Designing an antibody Fv against the Tudor domain of human TDRD12

The binder covers a surface of the TDRD12 Tudor domain formed mainly by strands, with adjoining helices and loops, where charged and hydrophobic side chains lie close together. All structures and outcomes here are computed predictions, and real binding may differ.

Target sequence: IVDKHMDLYATLNAEMNEYFKDSNKTTVEKVEKFGLYGLAEKTLFHRVQVLEVNQKEDAWALDDILVEFIDEGRTGLVTRDQLLHLPEHFHTLPPQAVEF

Starting design: VH: EVQLVESGGGLVQPGGSLRLSCAASGFTFRKNTMNWVRQAPGKGLEWVGEIDRFVIPATTHYAESVKGRFTISRDDSKNSLYLQMNSLKTEDTAVYYCAREERIRSSGGGPYYYLDPWGQGTTVTVSS VL: DIVMTQTPLSLSVTPGQPASISCKSSQSLVNYLGDTFLNWVLQKPGQSPQRLIYEASNRHSGVPDRFSGSGSGTDFTLKISRVEAEDVGVYYCMQDALFVTFGQGTKLEIK

Numbering is sequential along each chain, not by an antibody scheme. Binder residues carry VH or VL; unprefixed residues belong to the target. Each design modifies the running best, initially the starting design, and only improvements are carried forward.

Q: Do VH Val55→His, VH Tyr113→Asp and VL Ala97→Asn leave binding better or worse than the running best?

A: Worse, by prediction. VH Val55 originally rests against the strand from Arg74 to Gly76, VH Tyr113 lies against Lys42, and the VL Ala97 backbone hydrogen-bonds to Thr43. The mutant cannot be placed reliably, so its contacts are unknown.

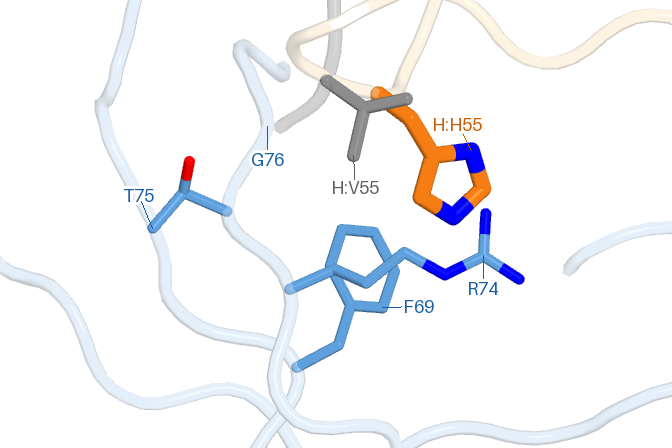
VH Val55→His near Phe69 and Arg74, with the old side chain gray, the new orange and target residues blue. Dashes in these pictures mark polar contacts in a single prediction; the text follows the consensus of the predictions, so the two can differ.

Q: How do VH Val55→Gln, VH Glu101→Gln, VL Tyr32→Asp and VL Phe37→Arg change affinity?

A: They probably lower it. No dependable structure emerges, but VH Gln101 cannot keep the salt bridge to Lys42, and VL Arg37 might repel that lysine. The VL Tyr32 ring, which covered Ala40, Phe45 and Leu84, is also gone.

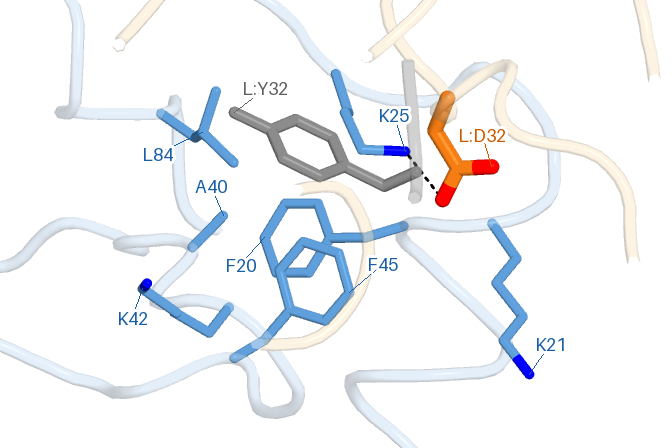
VL Tyr32→Asp near Ala40, Phe45 and Leu84.

Q: Are VH Arg30→Ser, VH Arg53→Gly and VH Arg105→Pro likely to make the binder stickier?

A: No, likely unchanged. Removing VH Arg53 from CDR-H2 costs a salt bridge to Glu41 and hydrogen bonds to Leu77 and Gln82; the other arginines had little or no contact. The binder shifts, bringing VH Phe54 against Glu41 and Phe69, which may compensate.

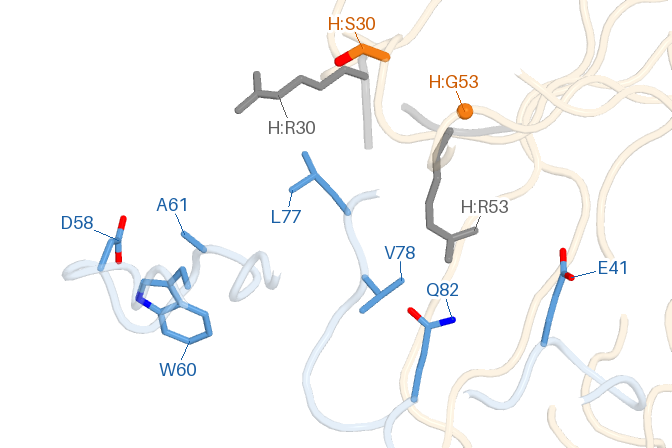
VH Arg53→Gly and VH Arg30→Ser near Glu41, Leu77 and Gln82.

Q: Predict the effect of VH Arg30→Ser, VH Arg53→Phe, VL Ala56→Val and VL Asp96→Asn on complex formation.

A: It is predicted to be disfavoured. Phenylalanine cannot reproduce the polar bonds of VH Arg53, but with several mutations and no trustworthy structure, the cause stays open.

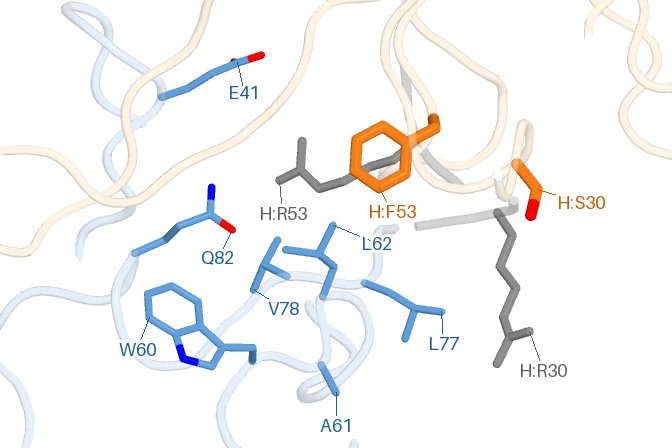
VH Arg53→Phe and VH Arg30→Ser near Glu41, Leu77 and Gln82.

Q: Tell me whether VH Val55→Thr, VH Gly109→His and VH Tyr113→Glu leave binding better or worse.

A: Predicted binding is worse, and the binder's placement is uncertain. Although glutamate could in principle pair with Lys42, it removes the CDR-H3 ring that lay against that lysine.

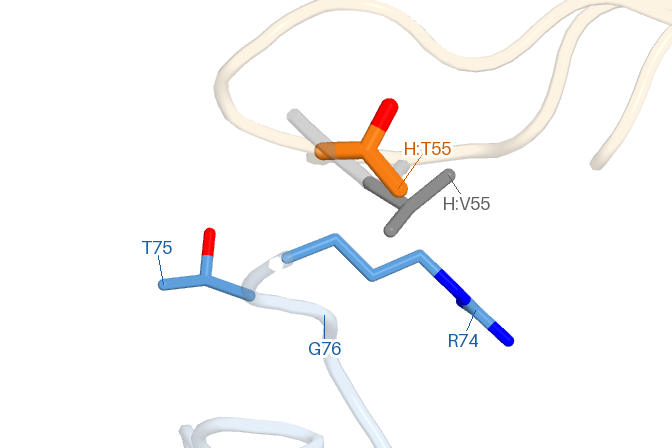
VH Val55→Thr near Arg74, Thr75 and Gly76.

Q: How do VH Thr59→Asn, VH Arg103→His, VL Tyr32→Arg and VL Asp96→Leu change affinity?

A: They probably leave it unchanged. As the binder shifts, VL Arg32 leaves the Phe45 patch for a salt bridge with Glu18, though near the like charge of Lys21. VH Asn59 hydrogen-bonds to Arg74, while VH His103 gives up the Asp81 salt bridge. Gains and losses may cancel.

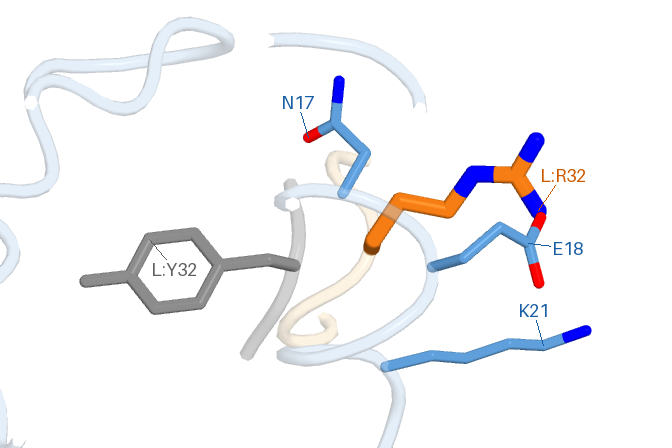
VL Tyr32→Arg near Asn17, Glu18 and Lys21, with the old binder overlaid on the new pose.

Q: Are VH Ser106→Gly, VL Thr36→Ile, VL Ala56→Val and VL His60→Phe likely to make the binder stickier?

A: No, likely unchanged. The binder moves, but none of these positions holds a lasting target contact before or after.

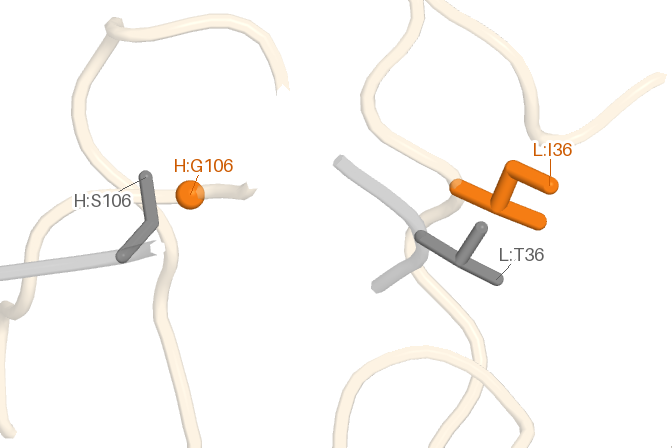
VH Ser106→Gly and VL Thr36→Ile, with no target residue close enough to draw.

Q: Predict the effect of VL Asp96→Asn on complex formation.

A: It is predicted to be favoured, and this becomes the running best. This CDR-L3 residue goes from a backbone hydrogen bond with Lys42 to grazing it, while VH Pro57 and VH Thr59 gain hydrogen bonds to Arg74. The local contacts do not explain why removing the charge helps.

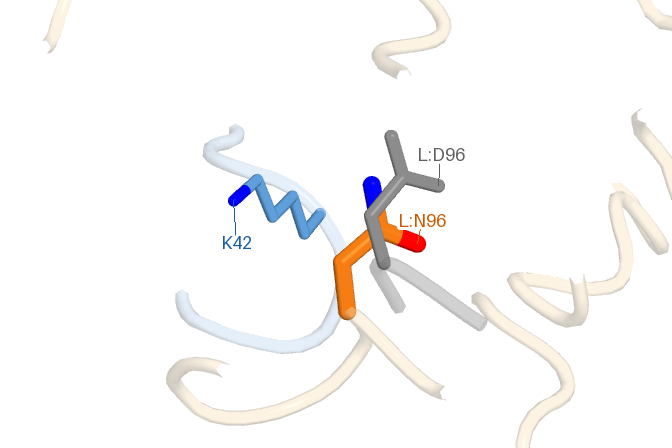
VL Asp96→Asn beside Lys42.

Q: Tell me whether VH Arg53→Tyr, VH Val55→Tyr and VL Tyr32→Phe leave binding better or worse.

A: Better, by prediction, and all three are kept. In a shifted complex, VH Tyr53 hydrogen-bonds to Gln82 and releases Glu41. VH Tyr55 now hydrogen-bonds to Glu41 and lies against Phe69 and Arg74, plausibly suiting this mixed polar and aromatic surface. VL Phe32 retains the hydrophobic patch and adds Asn17. No single mutation can be credited.

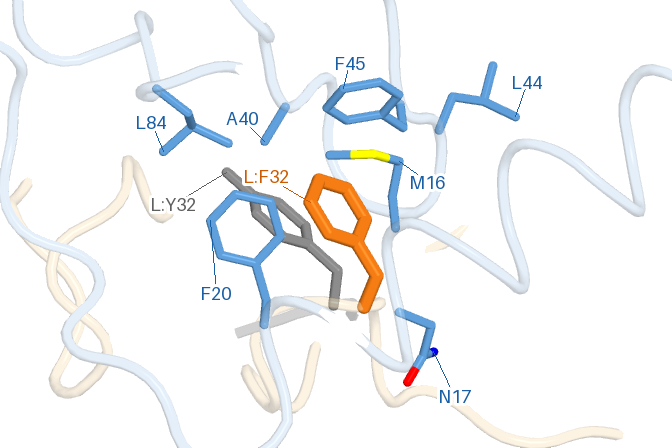
VL Tyr32→Phe near Asn17, Phe20 and Phe45, with the old binder overlaid on the new pose.

Q: How does VH Ile104→Leu change affinity?

A: It probably lowers it. Only a glancing contact with Trp60 disappears locally, but the binder shifts and neighbouring VH Arg103 loses its bonds to Thr79 and Asp81. Isoleucine's branching near the backbone may help shape CDR-H3.

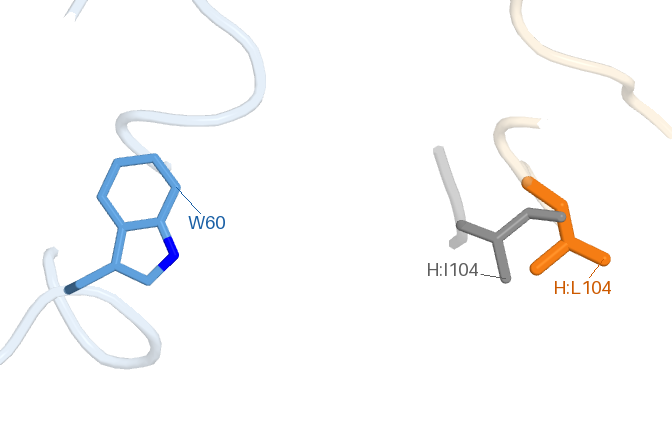
VH Ile104→Leu near Trp60.

Q: Are VH Thr28→Leu, VL Phe32→Ser, VL Leu33→Gln and VL Phe37→Tyr likely to make the binder stickier?

A: No, likely far less sticky. In CDR-L1, VL Ser32 and VL Gln33 gain backbone hydrogen bonds but abandon Phe20, Ala40 and Leu84. Uncovering that hydrophobic surface may outweigh the new contact of VH Leu28 with Leu62. VL Tyr37 stays against Lys42.

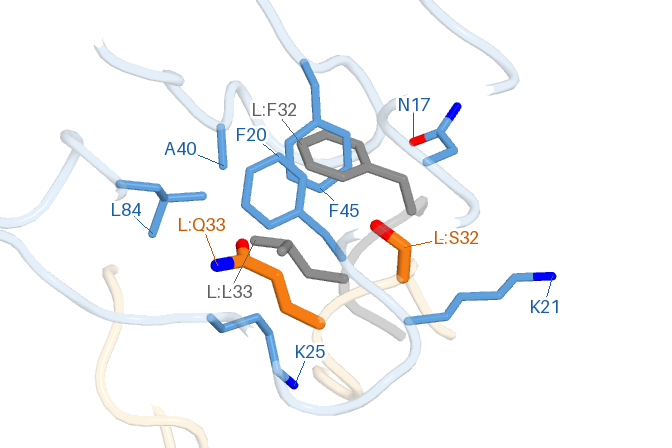
VL Phe32→Ser and VL Leu33→Gln near Phe20, Phe45 and Leu84.

Q: Predict the effect of VH Phe54→Leu, VH Tyr55→Phe and VH Pro111→Phe on complex formation.

A: It is predicted to be unaffected. VH Leu54 preserves the contacts with Glu41, Phe69 and the Leu77 backbone. VH Phe55 lacks the hydroxyl that bonded to Glu41, a loss perhaps offset by VH Phe111 settling against Asp81 and Gln82.

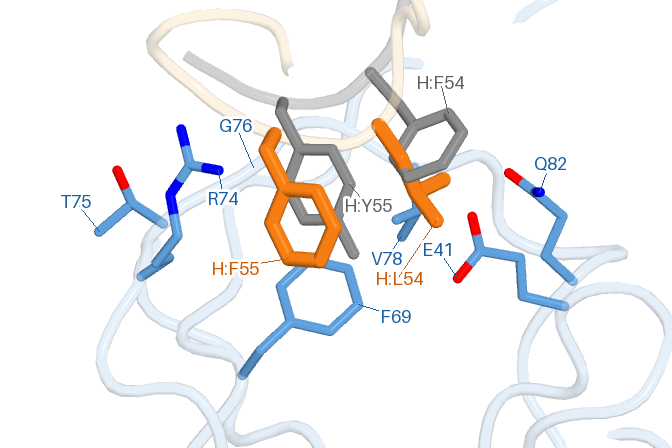
VH Phe54→Leu and VH Tyr55→Phe near Glu41, Phe69 and Arg74.

Q: Tell me whether VH Phe54→Leu, VH Tyr55→Phe and VH Arg105→Ser leave binding better or worse.

A: Predicted binding is worse. The Glu41 hydrogen bond is again lost, and VH Ser105 drops arginine's contact with Trp60. The difference from the previous design could reflect the missing VH Arg105, the absence of VH Phe111, or both.

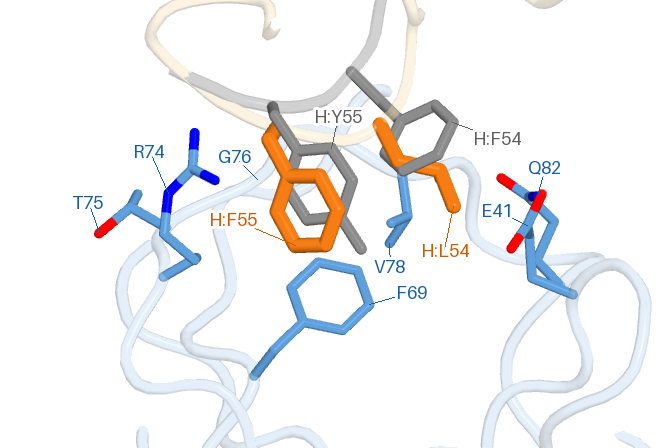
VH Phe54→Leu and VH Tyr55→Phe near Glu41, Phe69 and Arg74.

Q: How do VH Tyr53→Gln, VH Arg105→Phe and VL Phe32→Met change affinity?

A: They probably lower it. VH Gln53 loses the Gln82 hydrogen bond, VH Phe105 leaves Trp60, and VL Met32 merely brushes Asn17 and Lys21. A flexible side chain may cover the Phe45 patch less well than a ring.

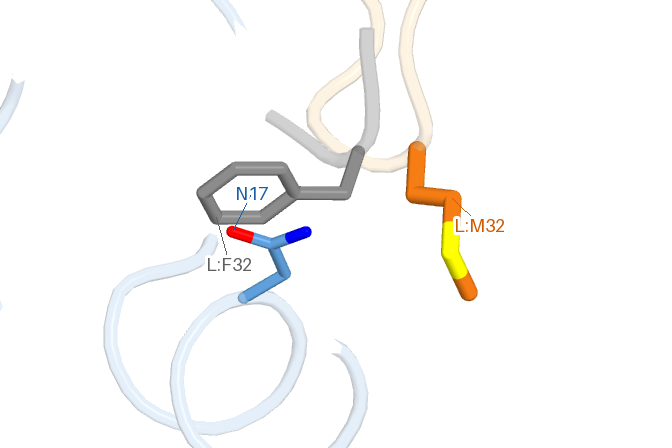
VL Phe32→Met near Asn17, with the old binder overlaid on the new pose.

Q: Is VH Arg30→Ser likely to make the binder stickier?

A: No, likely unchanged. CDR-H1 loses a salt bridge to Asp64, perhaps a dispensable one because VH Lys31 also pairs with that aspartate.

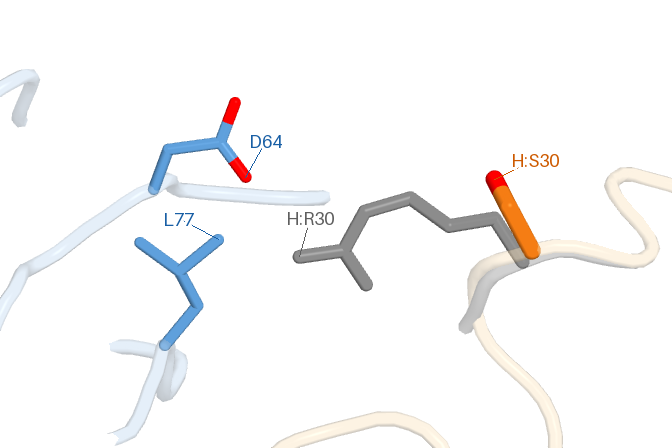
VH Arg30→Ser near Asp64 and Leu77.

Q: Predict the effect of VH Tyr55→Glu, VH Gly109→Gln and VH Tyr113→His on complex formation.

A: It is predicted to be strongly disfavoured. VH Glu55 gains a salt bridge to Arg74 but loses Phe69 and Glu41, so an acid may be a poor substitute for the ring. VH Gln109 adds hydrogen bonds to the Lys25 and Thr26 backbone and VH His113 stays against Lys42, though either could share the blame.

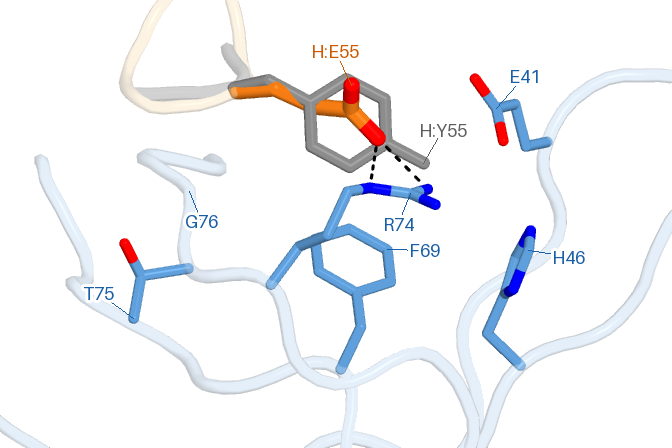
VH Tyr55→Glu near Glu41, Phe69 and Arg74.

Q: Tell me whether VH Lys31→Arg, VH Phe54→Leu, VH Pro111→Phe and VH Tyr112→Ala leave binding better or worse.

A: Slightly better, by prediction, and all four are kept. VH Arg31 retains the Asp64 salt bridge but not the bonds to Leu62 and Asp63. VH Leu54 preserves its contacts, and VH position 112 still has no steady ones. VH Phe111 meets Asp81 and Gln82, this time with VH Tyr55 intact, which may explain the small gain.

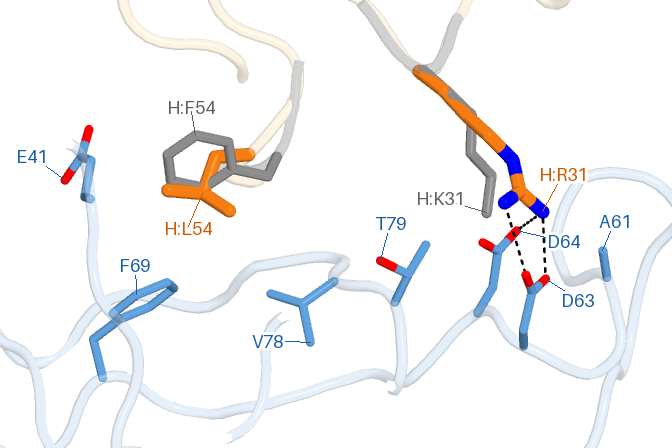
VH Phe54→Leu and VH Lys31→Arg near Glu41, Asp64 and Phe69.

Q: How do VH Tyr53→Arg, VH Tyr55→Val and VH Ile56→Pro change affinity?

A: They probably lower it. VH Arg53 hydrogen-bonds to Leu77 and Gln82, but VH Val55 leaves Glu41 and Phe69. The backbone bonds from VH position 56 to Thr75 and VH Leu54 to Leu77 vanish. Proline, lacking an amide hydrogen, may disrupt this strand pairing.

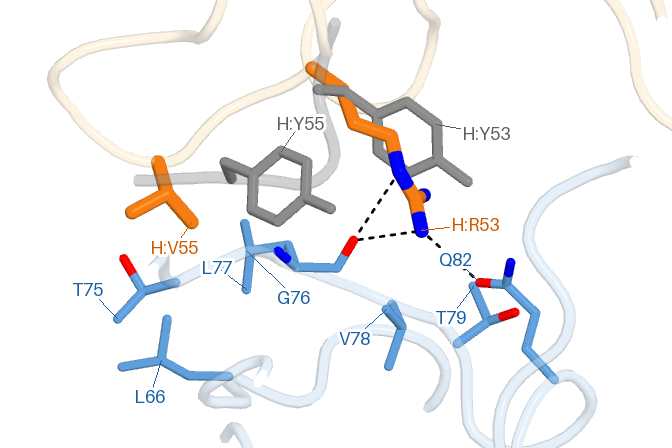
VH Tyr55→Val and VH Tyr53→Arg near Leu66, Leu77 and Gln82, with the old binder overlaid on the new pose.

The overall best combines VH Lys31→Arg, Arg53→Tyr, Phe54→Leu, Val55→Tyr, Pro111→Phe and Tyr112→Ala with VL Tyr32→Phe and Asp96→Asn. It is predicted to bind far better than the start, with moderate confidence in its interface.

Final design: VH: EVQLVESGGGLVQPGGSLRLSCAASGFTFRRNTMNWVRQAPGKGLEWVGEIDYLYIPATTHYAESVKGRFTISRDDSKNSLYLQMNSLKTEDTAVYYCAREERIRSSGGGFAYYLDPWGQGTTVTVSS VL: DIVMTQTPLSLSVTPGQPASISCKSSQSLVNFLGDTFLNWVLQKPGQSPQRLIYEASNRHSGVPDRFSGSGSGTDFTLKISRVEAEDVGVYYCMQNALFVTFGQGTKLEIK

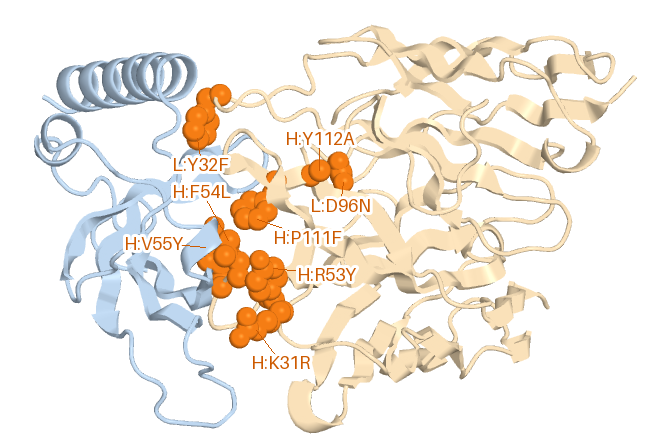
The final complex, with the target pale blue, the binder pale orange and side chains that differ from the start as orange spheres.

Against this target, the predictions favour a CDR-H2 backbone paired with Thr75 and Leu77, with leucine or phenylalanine at VH 54 and tyrosine at VH 55 reaching Glu41, Phe69 and Arg74. They also favour an aromatic VL 32 and hydrophobic VL 33 at the Phe20 and Phe45 patch, and asparagine over aspartate at VL 96. Lys42 is held by VH Glu101 and rings at VH 113 and VL 37, Asp64 by a basic CDR-H1 residue, and Thr79 and Asp81 by VH Arg103, apparently supported by VH Ile104.

The predictions argue against small polar residues at VL 32, acids at VH 55 or VH 113, proline at VH 56 and leucine at VH 104, though only the last of these is tested alone.